# Side-chain swaps in a minibinder for an EthD domain-containing protein

The target is an EthD domain-containing protein from Coniochaeta sp. 2T2.1.

Target sequence: MASSTAPPRPDKIVCSVSLLKRNPAMTLEEFYHHWEHIHAPLVKPWAERFKFVSYLQVHTTEAHKGGEPIGPEAPGTFVLGEYDGVAVIEAPSFEVFAAAFKDEYYVNTIEPDEWRFVDKKVGVLRARGDSKKII

Starting minibinder: MEMEQETYVLKDDEDGKTIYVHIFRLTNTKTGETDYMLKIYLIGDDDFYRGFYEIDEEEYESLKKILVENGLKKLDEN

Predicted complex (target, then binder):
């Protein structure tokens, strides 16, 4: 009988959602290439070491920026067409996030690379919360 | 986009705290426009501070000297 080797998903998972604007010196094409193929490989070993649960990149490409409704919209619906990407990171706790962002590899390698492709001067729109998986 | 970064470090053995200072120049290779930044991290067991500040070219060049004069060690480029 084969047994599961995957660890169980933690009961409580927290989430950081960050909306990113590209560095204005980059085209959208350059931004997504750097984010997925240069930045993500730097992130991956650090994310594994700190036991992050998931790291999801949402590429809000030019085709998605039009604001076309996904379905019926409430009158107060806002479409954030000004953002070029969404980073969704899940971790077991915010203490894990705090430790990960103090790590010397993050500070000296990952964070500097963010300045290459993200417009950090205008800031990042961020939300944090509890992650509840329904399906 | 081109980035030139120098990292300076000071470890305070008594407090167990580490200060990282990044000075960097980010050049838009398409326009030649250049931004300079100073980033400071103070890291300890119970402490964490992170700040960044826009600086000009004169400040960028001066900091290379000032940081060493104040006891920080330059790290090799990563």
């Amino acid at each position: 009988m084969a047994s599961s080797t995957a660890p169980p998903r933690p009961d409580k998972i927290v989430c950081s959602v960050s909306l990113l604007k590209r560095n204005p010196a980059m085209t959208l094409e350059e931004f997504y290439h750097h984010w997925e193929h240069i930045h993500a490989p730097l992130v991956k070993p650090w994310a594994e070491r700190f036991k992050f649960v998931s790291y999801l990149q949402v590429h809000t490409t030019e085709a998605h920026k039009g604001g076309e409704p996904i379905g019926p919209e409430a009158p107060g619906t806002f479409v954030l067409g000004e953002y070029d990407g969404v980073a969704v990171i899940e971790a077991p706790s915010f203490e894990v996030f705090a430790a990960a962002f103090k790590d010397e590899y993050y500070v000296n390698t990952i964070e500097p690379d963010e300045w290459r492709f993200v417009d950090k001067k205008v800031g990042v729109l961020r939300a944090r919360g509890d992650s509840k998986k329904i399906i | 986009m081109e980035m030139e970064q120098e990292t300076y470090v000071l470890k305070d053995d008594e407090d167990g705290k580490t200060i990282y200072v990044h000075i960097f120049r980010l050049t838009n290779t398409k326009t030649g426009e250049t931004d300079y930044m100073l980033k400071i991290y103070l890291i300890g067991d119970d402490d964490f501070y992170r700040g960044f500040y826009e600086i000009d070219e004169e400040e960028y060049e001066s900091l290379k000297k000032i940081l060493v004069e104040n006891g920080l060690k330059k790290l090799d480029e990563n």

All the structures and binding effects described here come from predictions, and none has been measured.

## 1. Does H22F/F48Y bind better or worse than the starting design?

Worse: predicted binding drops, so the starting design remains the reference, the best design so far. The binder's His22 rests against the target's Val107 and hydrogen-bonds to its Asn108, while binder Phe48 lies against target Lys102. A phenylalanine side chain cannot make that hydrogen bond, which may matter, but the variant has no reliable bound structure and neither swap is tested alone.

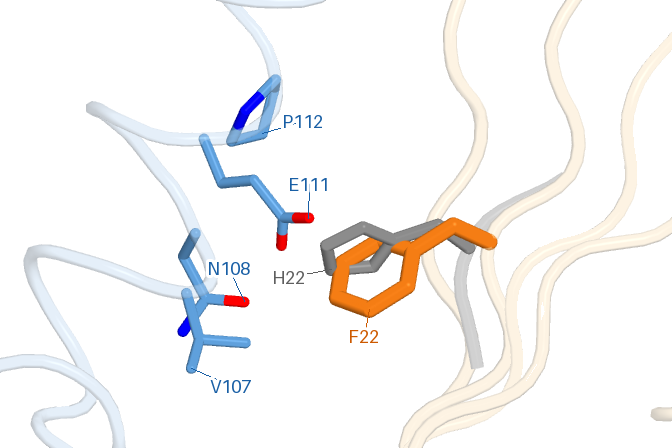
H22F near target Val107, Asn108, Glu111 and Pro112, with the old side chain in gray, the new one in orange and the target's residues in blue. Only one of the repeated predictions is pictured each time, with dashes for its possible hydrogen bonds; the text follows the consensus of the predictions, so the two can differ.

## 2. Is I43V beneficial, detrimental or neutral?

It is predicted to be strongly detrimental. The binder's Ile43, on the third strand, leans on target Lys102, whose side chain offers a nonpolar stretch below its charged tip. Valine is only one methyl group smaller, yet the binder can no longer be placed with confidence. The full reach of isoleucine seems to be needed.

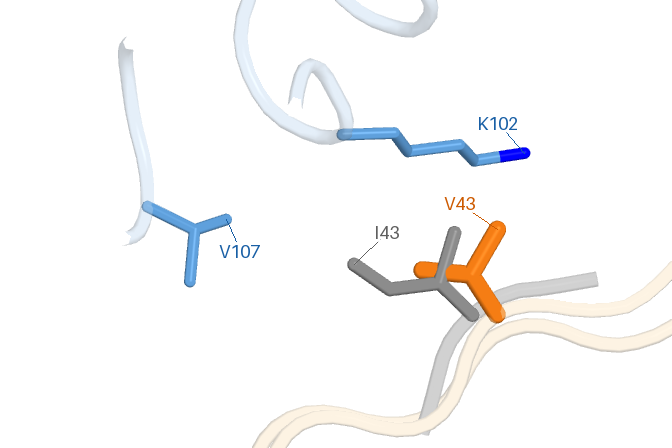
I43V beside target Lys102 and Val107.

## 3. Is M37I expected to increase affinity?

Yes, an increase is expected, and this variant becomes the reference. Met37, on the binder's third strand, touches target Trp115 and Lys121, while isoleucine keeps only the tryptophan contact. Binder Phe52 now reaches that lysine, and binder Gln5 and His22 gain hydrogen bonds to the target backbone at Asn108 and Val107, respectively. A compact, branched side chain may let the whole sheet settle more snugly.

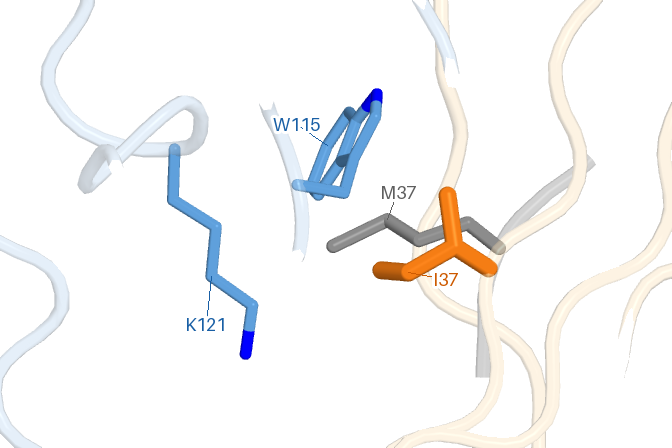
M37I with target Trp115 and Lys121.

## 4. Is I37N worth pursuing for binding?

No, it is predicted to bind far worse. The swap replaces the binder's hydrocarbon contact with target Trp115 by a polar amide of similar size, and no dependable complex emerges. A likely reason is that asparagine would have to shed water beside the ring without finding good hydrogen-bond partners in return.

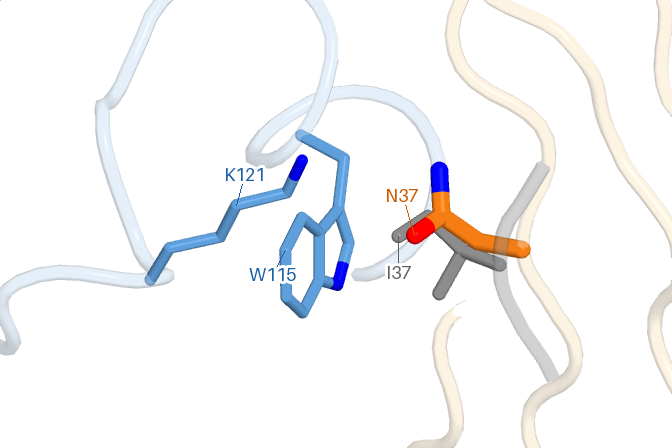
I37N next to target Trp115 and Lys121.

## 5. Does M3K/F52Y bind better or worse than the reference?

Much worse, according to the prediction. In the reference, binder Met3 lies against target Pro112 and Arg116, and binder Phe52 against target Trp115 and Lys121. The new lysine could bring a positive charge close to the arginine, while tyrosine adds a hydroxyl that needs room and a partner. Either might hurt, but the variant's placement is too uncertain to say.

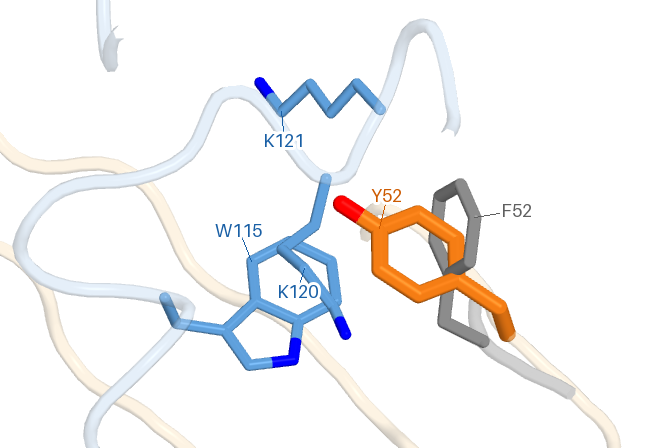
F52Y near target Trp115, Lys120 and Lys121, with the variant laid onto the earlier design's pose.

## 6. Does K11I/H22F/E54S help, hurt or make no difference?

It hurts predicted binding badly, leaving no clear bound arrangement. Binder Lys11 only grazes target Glu104 in the reference, but the other two residues do more. Binder His22 hydrogen-bonds to target Asn108 and the Val107 backbone, and binder Glu54 forms a salt bridge with target Lys121. Losing these polar links is a plausible cause, though the blame cannot be divided.

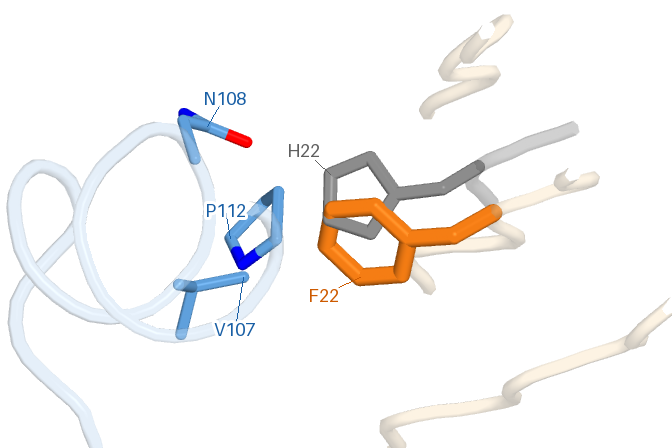
H22F among target Val107, Asn108 and Pro112.

## 7. Should E2A/Q5K/I37T raise affinity?

No, a large decrease is expected, and the new contacts cannot be assigned. In the reference, binder Glu2 just brushes target Arg116, binder Gln5 meets target Pro112 and the Asn108 backbone, and binder Ile37 sits on target Trp115. Threonine puts a polar group where asparagine already fared poorly, making I37T a reasonable suspect among the three.

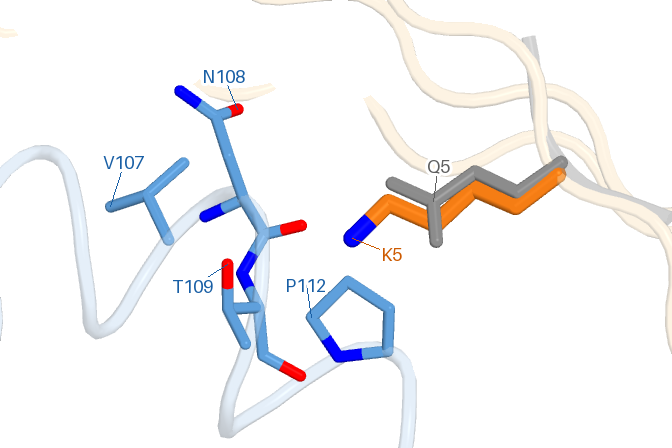
Q5K near target Val107, Asn108, Thr109 and Pro112, with the variant overlaid on the earlier design's pose.

## 8. Is F48K a swap to take further?

No, computed binding falls steeply. Phe48, on the binder's fourth strand, offers its ring to target Lys102. Lysine removes that flat surface and would put one positive charge near another, which could explain why the variant finds no convincing position on the target.

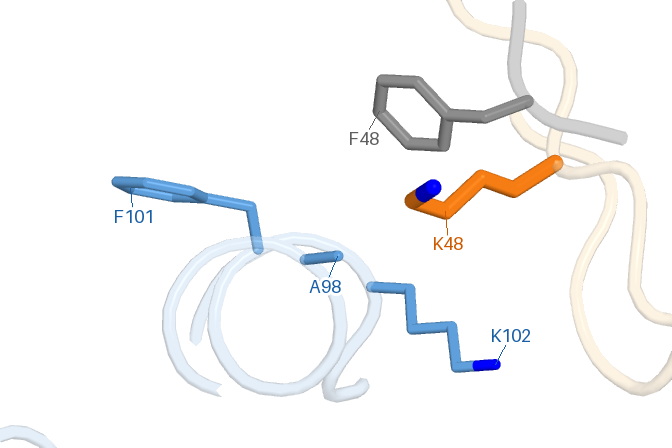
F48K beside target Ala98, Phe101 and Lys102.

## 9. How does L26F/N28I/F52M compare with the reference?

Its predicted binding is far weaker. Binder Leu26 and Phe52 both touch target Trp115 in the reference, and binder Asn28 touches target Ala25. Adding a ring at one position and removing one at another may spoil the fit around the tryptophan. Without a trustworthy structure for the variant, the cause stays open.

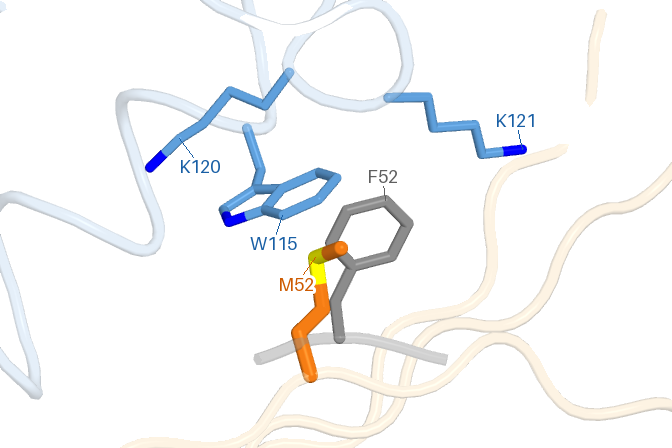
F52M with target Trp115, Lys120 and Lys121.

## 10. Is Q5K/F52W beneficial, detrimental or neutral?

It is predicted to be beneficial, and both swaps enter the reference. Binder Lys5 keeps glutamine's hydrogen bond to the target's Asn108 backbone and its contact with target Pro112. Binder Trp52 touches target Trp115 and Lys121, just as phenylalanine does. The larger ring may cover them better, but the unchanged contacts do not explain the gain, and neither swap can claim it alone.

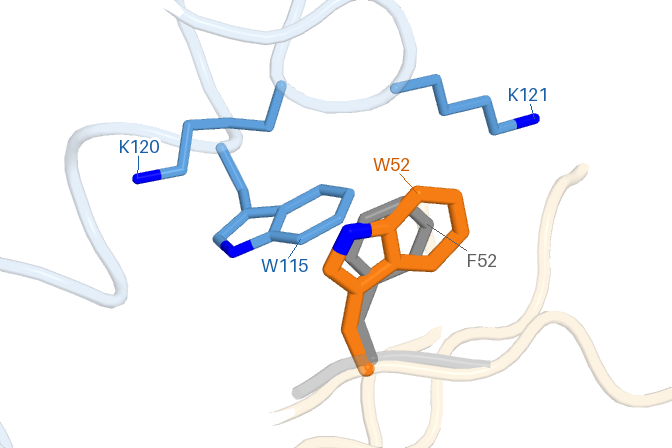
F52W with target Trp115, Lys120 and Lys121.

## 11. Is G44E/R50E likely to strengthen binding?

No, a sharp drop is expected, and the binder's position becomes uncertain. In the reference, the backbone of binder Gly44 hydrogen-bonds to target Lys102 from a loop, and binder Arg50 hydrogen-bonds to target Tyr106 while sitting near target Arg126. Glutamate would relieve that meeting of positive charges, but losing glycine's flexibility or arginine's hydrogen bond may cost more.

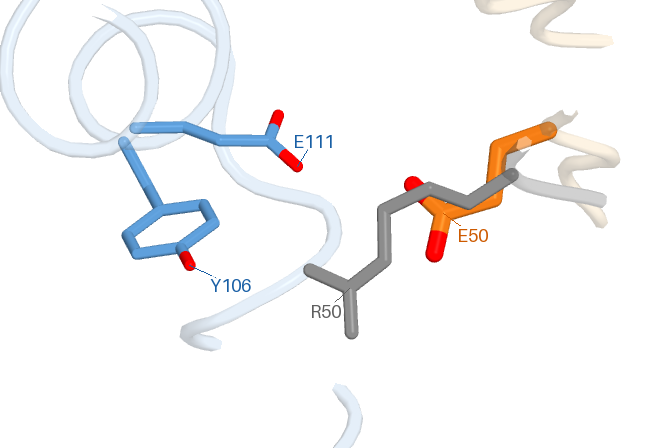
R50E near target Tyr106 and Glu111.

## 12. Is D45N/R50W/L75E worth pursuing?

No, it is modelled as a weaker binder. The backbone hydrogen bond from binder Asp45 to target Lys102 dwindles to a faint touch with asparagine. Binder Trp50 finds no lasting contact to replace arginine's bond to target Tyr106, and binder Glu75 loses leucine's slight contact with target Asn108. All three positions give something up, so the cost may be shared.

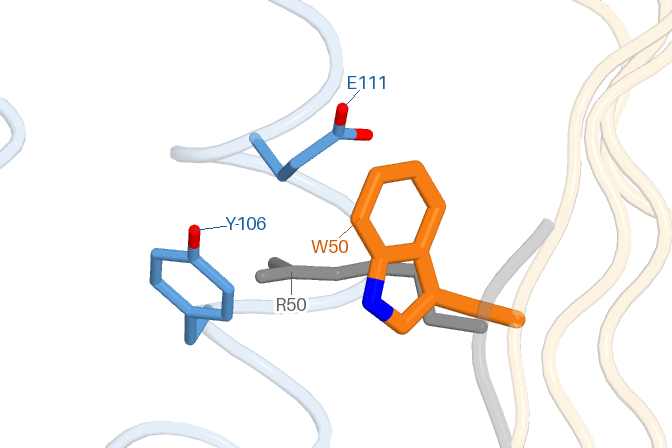
R50W near target Tyr106 and Glu111.

## 13. Would D35S/I37L bind more tightly or more weakly?

More weakly, the prediction says. Serine loses the salt bridge between binder Asp35 and target Lys121. Binder Leu37 still touches target Trp115, but binder Phe24 no longer does, and binder His22 shifts, giving up its bond to the target's Val107 backbone. The missing charge, leucine's different branching or both could be responsible.

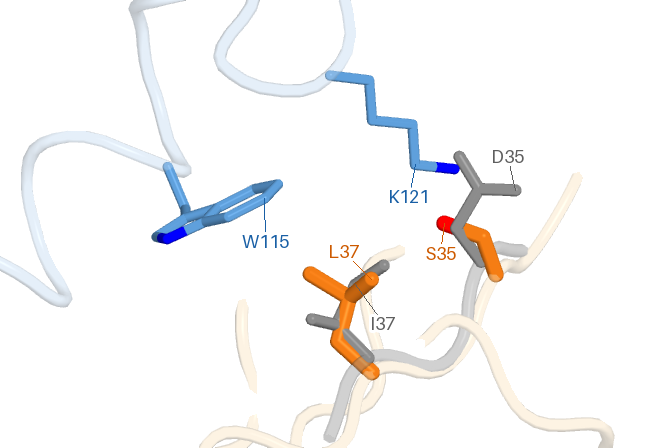
D35S/I37L beside target Trp115 and Lys121.

## 14. Is T7L/K30R/Y41F helpful, harmful or neutral?

Very helpful: predicted binding improves greatly, and the reference takes on all three swaps. Binder Thr7 hardly reaches target Asn108, whereas leucine settles against target Pro112. Binder Arg30 preserves lysine's hydrogen bond to the target's Ala25 backbone and its salt bridge with target Glu30. Binder Phe41 stays against target Val107 and Glu111, without tyrosine's hydrogen bond to the latter.

Binder Lys5 and His22 also lose their bonds to the target backbone, and binder Met3 trades target Pro112 for Ala25. Better nonpolar packing may outweigh the lost hydrogen bonds, though no single swap can be credited.

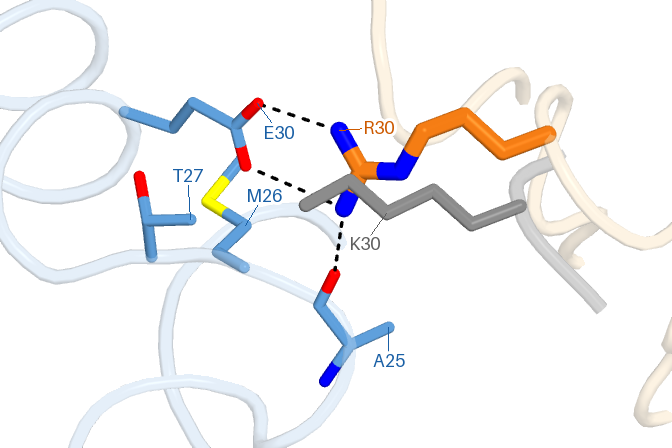
K30R with target Ala25, Met26, Thr27 and Glu30.

## 15. Is K39I expected to increase affinity?

No, little change is expected, and the reference keeps its lysine. Binder Lys39 forms a salt bridge with target Glu111 and lies along target Trp115, while isoleucine retains only the tryptophan contact. The binder's N-terminal end also shifts, bringing its Met3 onto that tryptophan. The salt bridge may be worth little, or the new packing may offset its loss.

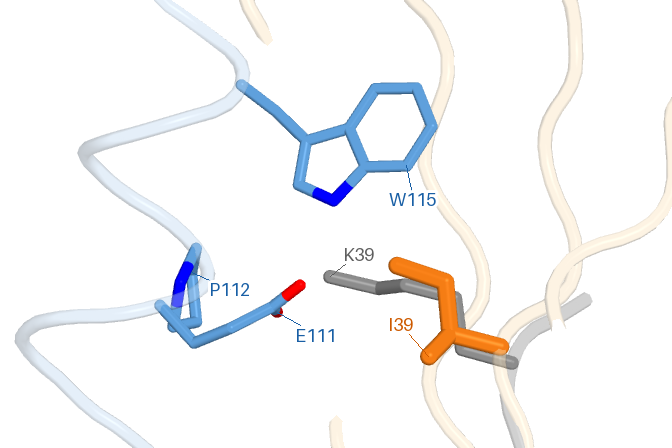
K39I beside target Glu111, Pro112 and Trp115.

## 16. Is L26K worth keeping for binding?

No, it is predicted to bind much more weakly. Leu26, on the binder's second strand, nestles against target Trp115 and Arg116. Lysine would put a charge into that packed spot, next to an already positive arginine. That probably explains the loss, although no credible bound structure is available to confirm it.

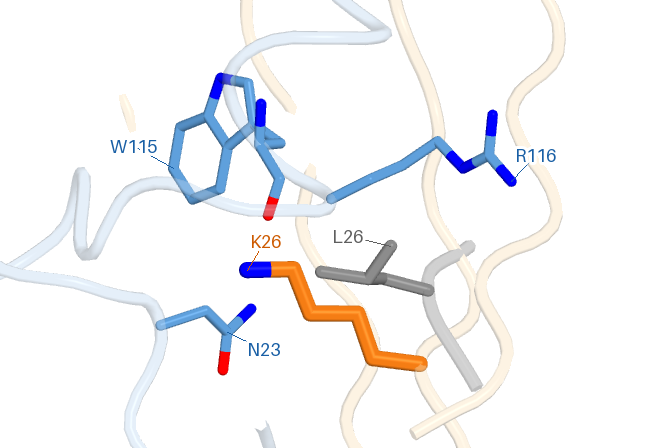
L26K near target Asn23, Trp115 and Arg116, with the variant placed on the earlier design's pose.

## 17. Does M3Y bind better or worse than the reference?

Worse: computed binding drops. Binder Met3 touches target Ala25, Met26 and Arg116, and its backbone hydrogen-bonds to that arginine. Tyrosine lies against target Pro112 and Arg116 instead, losing the backbone bond and the contacts with the target's loop. Flexible methionine appears to span loop and helix better than a rigid ring does.

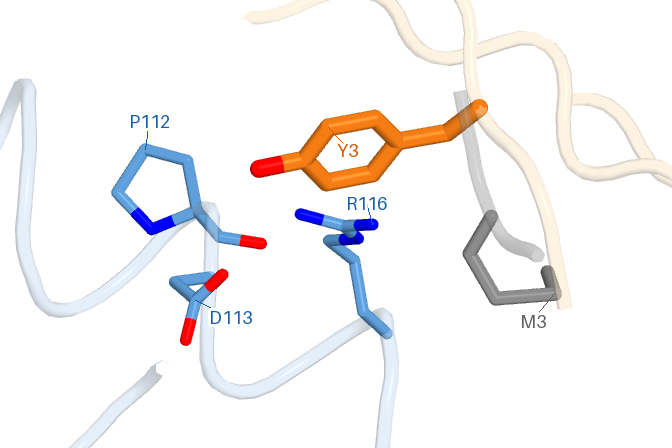
M3Y near target Pro112, Asp113 and Arg116, with the old binder laid onto the new pose.

## 18. Is M3Y/F24W beneficial, detrimental or neutral?

It is predicted to be highly detrimental. Binder Tyr3 touches and hydrogen-bonds to target Arg116 but again lacks methionine's loop contacts, and binder Lys5 loses touch with that arginine. Binder Trp24 meets target Pro112 and Trp115, as phenylalanine does. Since M3Y alone costs less, F24W seems to add harm in this pairing, perhaps through crowding.

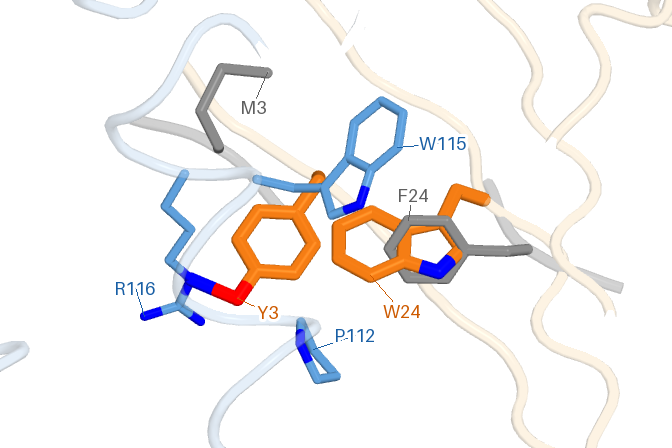
M3Y/F24W near target Pro112, Trp115 and Arg116, with the old binder overlaid on the new pose.

## What this target wants from a binder

The best design is variant 14, which carries Q5K/T7L/K30R/M37I/Y41F/F52W and is predicted to bind far better than the start.

Final sequence: MEMEKELYVLKDDEDGKTIYVHIFRLTNTRTGETDYILKIFLIGDDDFYRGWYEIDEEEYESLKKILVENGLKKLDEN

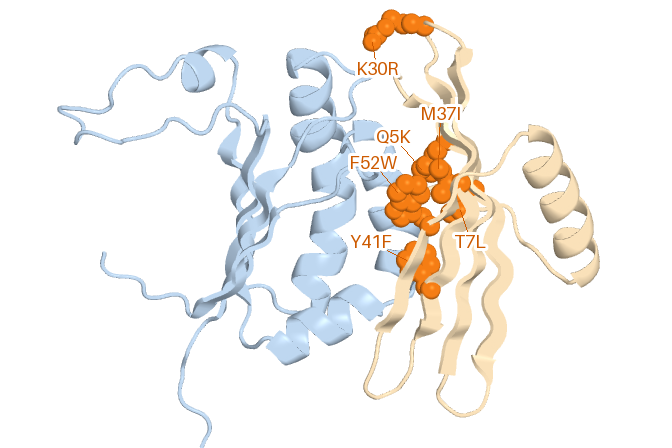
The whole final complex, with the target in pale blue, the binder in pale orange and the side chains that differ from the start as orange spheres.

The predictions favor a nonpolar cradle for target Trp115, built from binder Phe24, Leu26, Ile37 and Trp52. Single swaps give the clearest evidence: isoleucine beats both methionine and asparagine at position 37, and leucine far outdoes lysine at 26. Target Lys102 marks a second sensitive patch, where the binder does best with full-length Ile43 and aromatic Phe48, alongside a backbone hydrogen bond from Gly44.

Along the target's helical surface, the favored binder presents nonpolar Leu7 and Phe41, although these arrive together with Arg30 and their separate worth is unknown. Flexible Met3 on the binder links that surface to a neighboring target loop.

The favored design also keeps several polar pairings: binder His22 with target Asn108, binder Arg30 with target Glu30, and binder Asp35 and Glu54 with target Lys121. Support for these comes only from combined swaps, and the salt bridge from binder Lys39 appears replaceable.

The predictions argue against putting polar or charged groups at binder positions 26 and 37, shortening 43, placing a positive charge at 48 or a rigid ring at 3, and probably enlarging 24. They favor hydrophobic side chains sized to each spot, with complementary charges around them.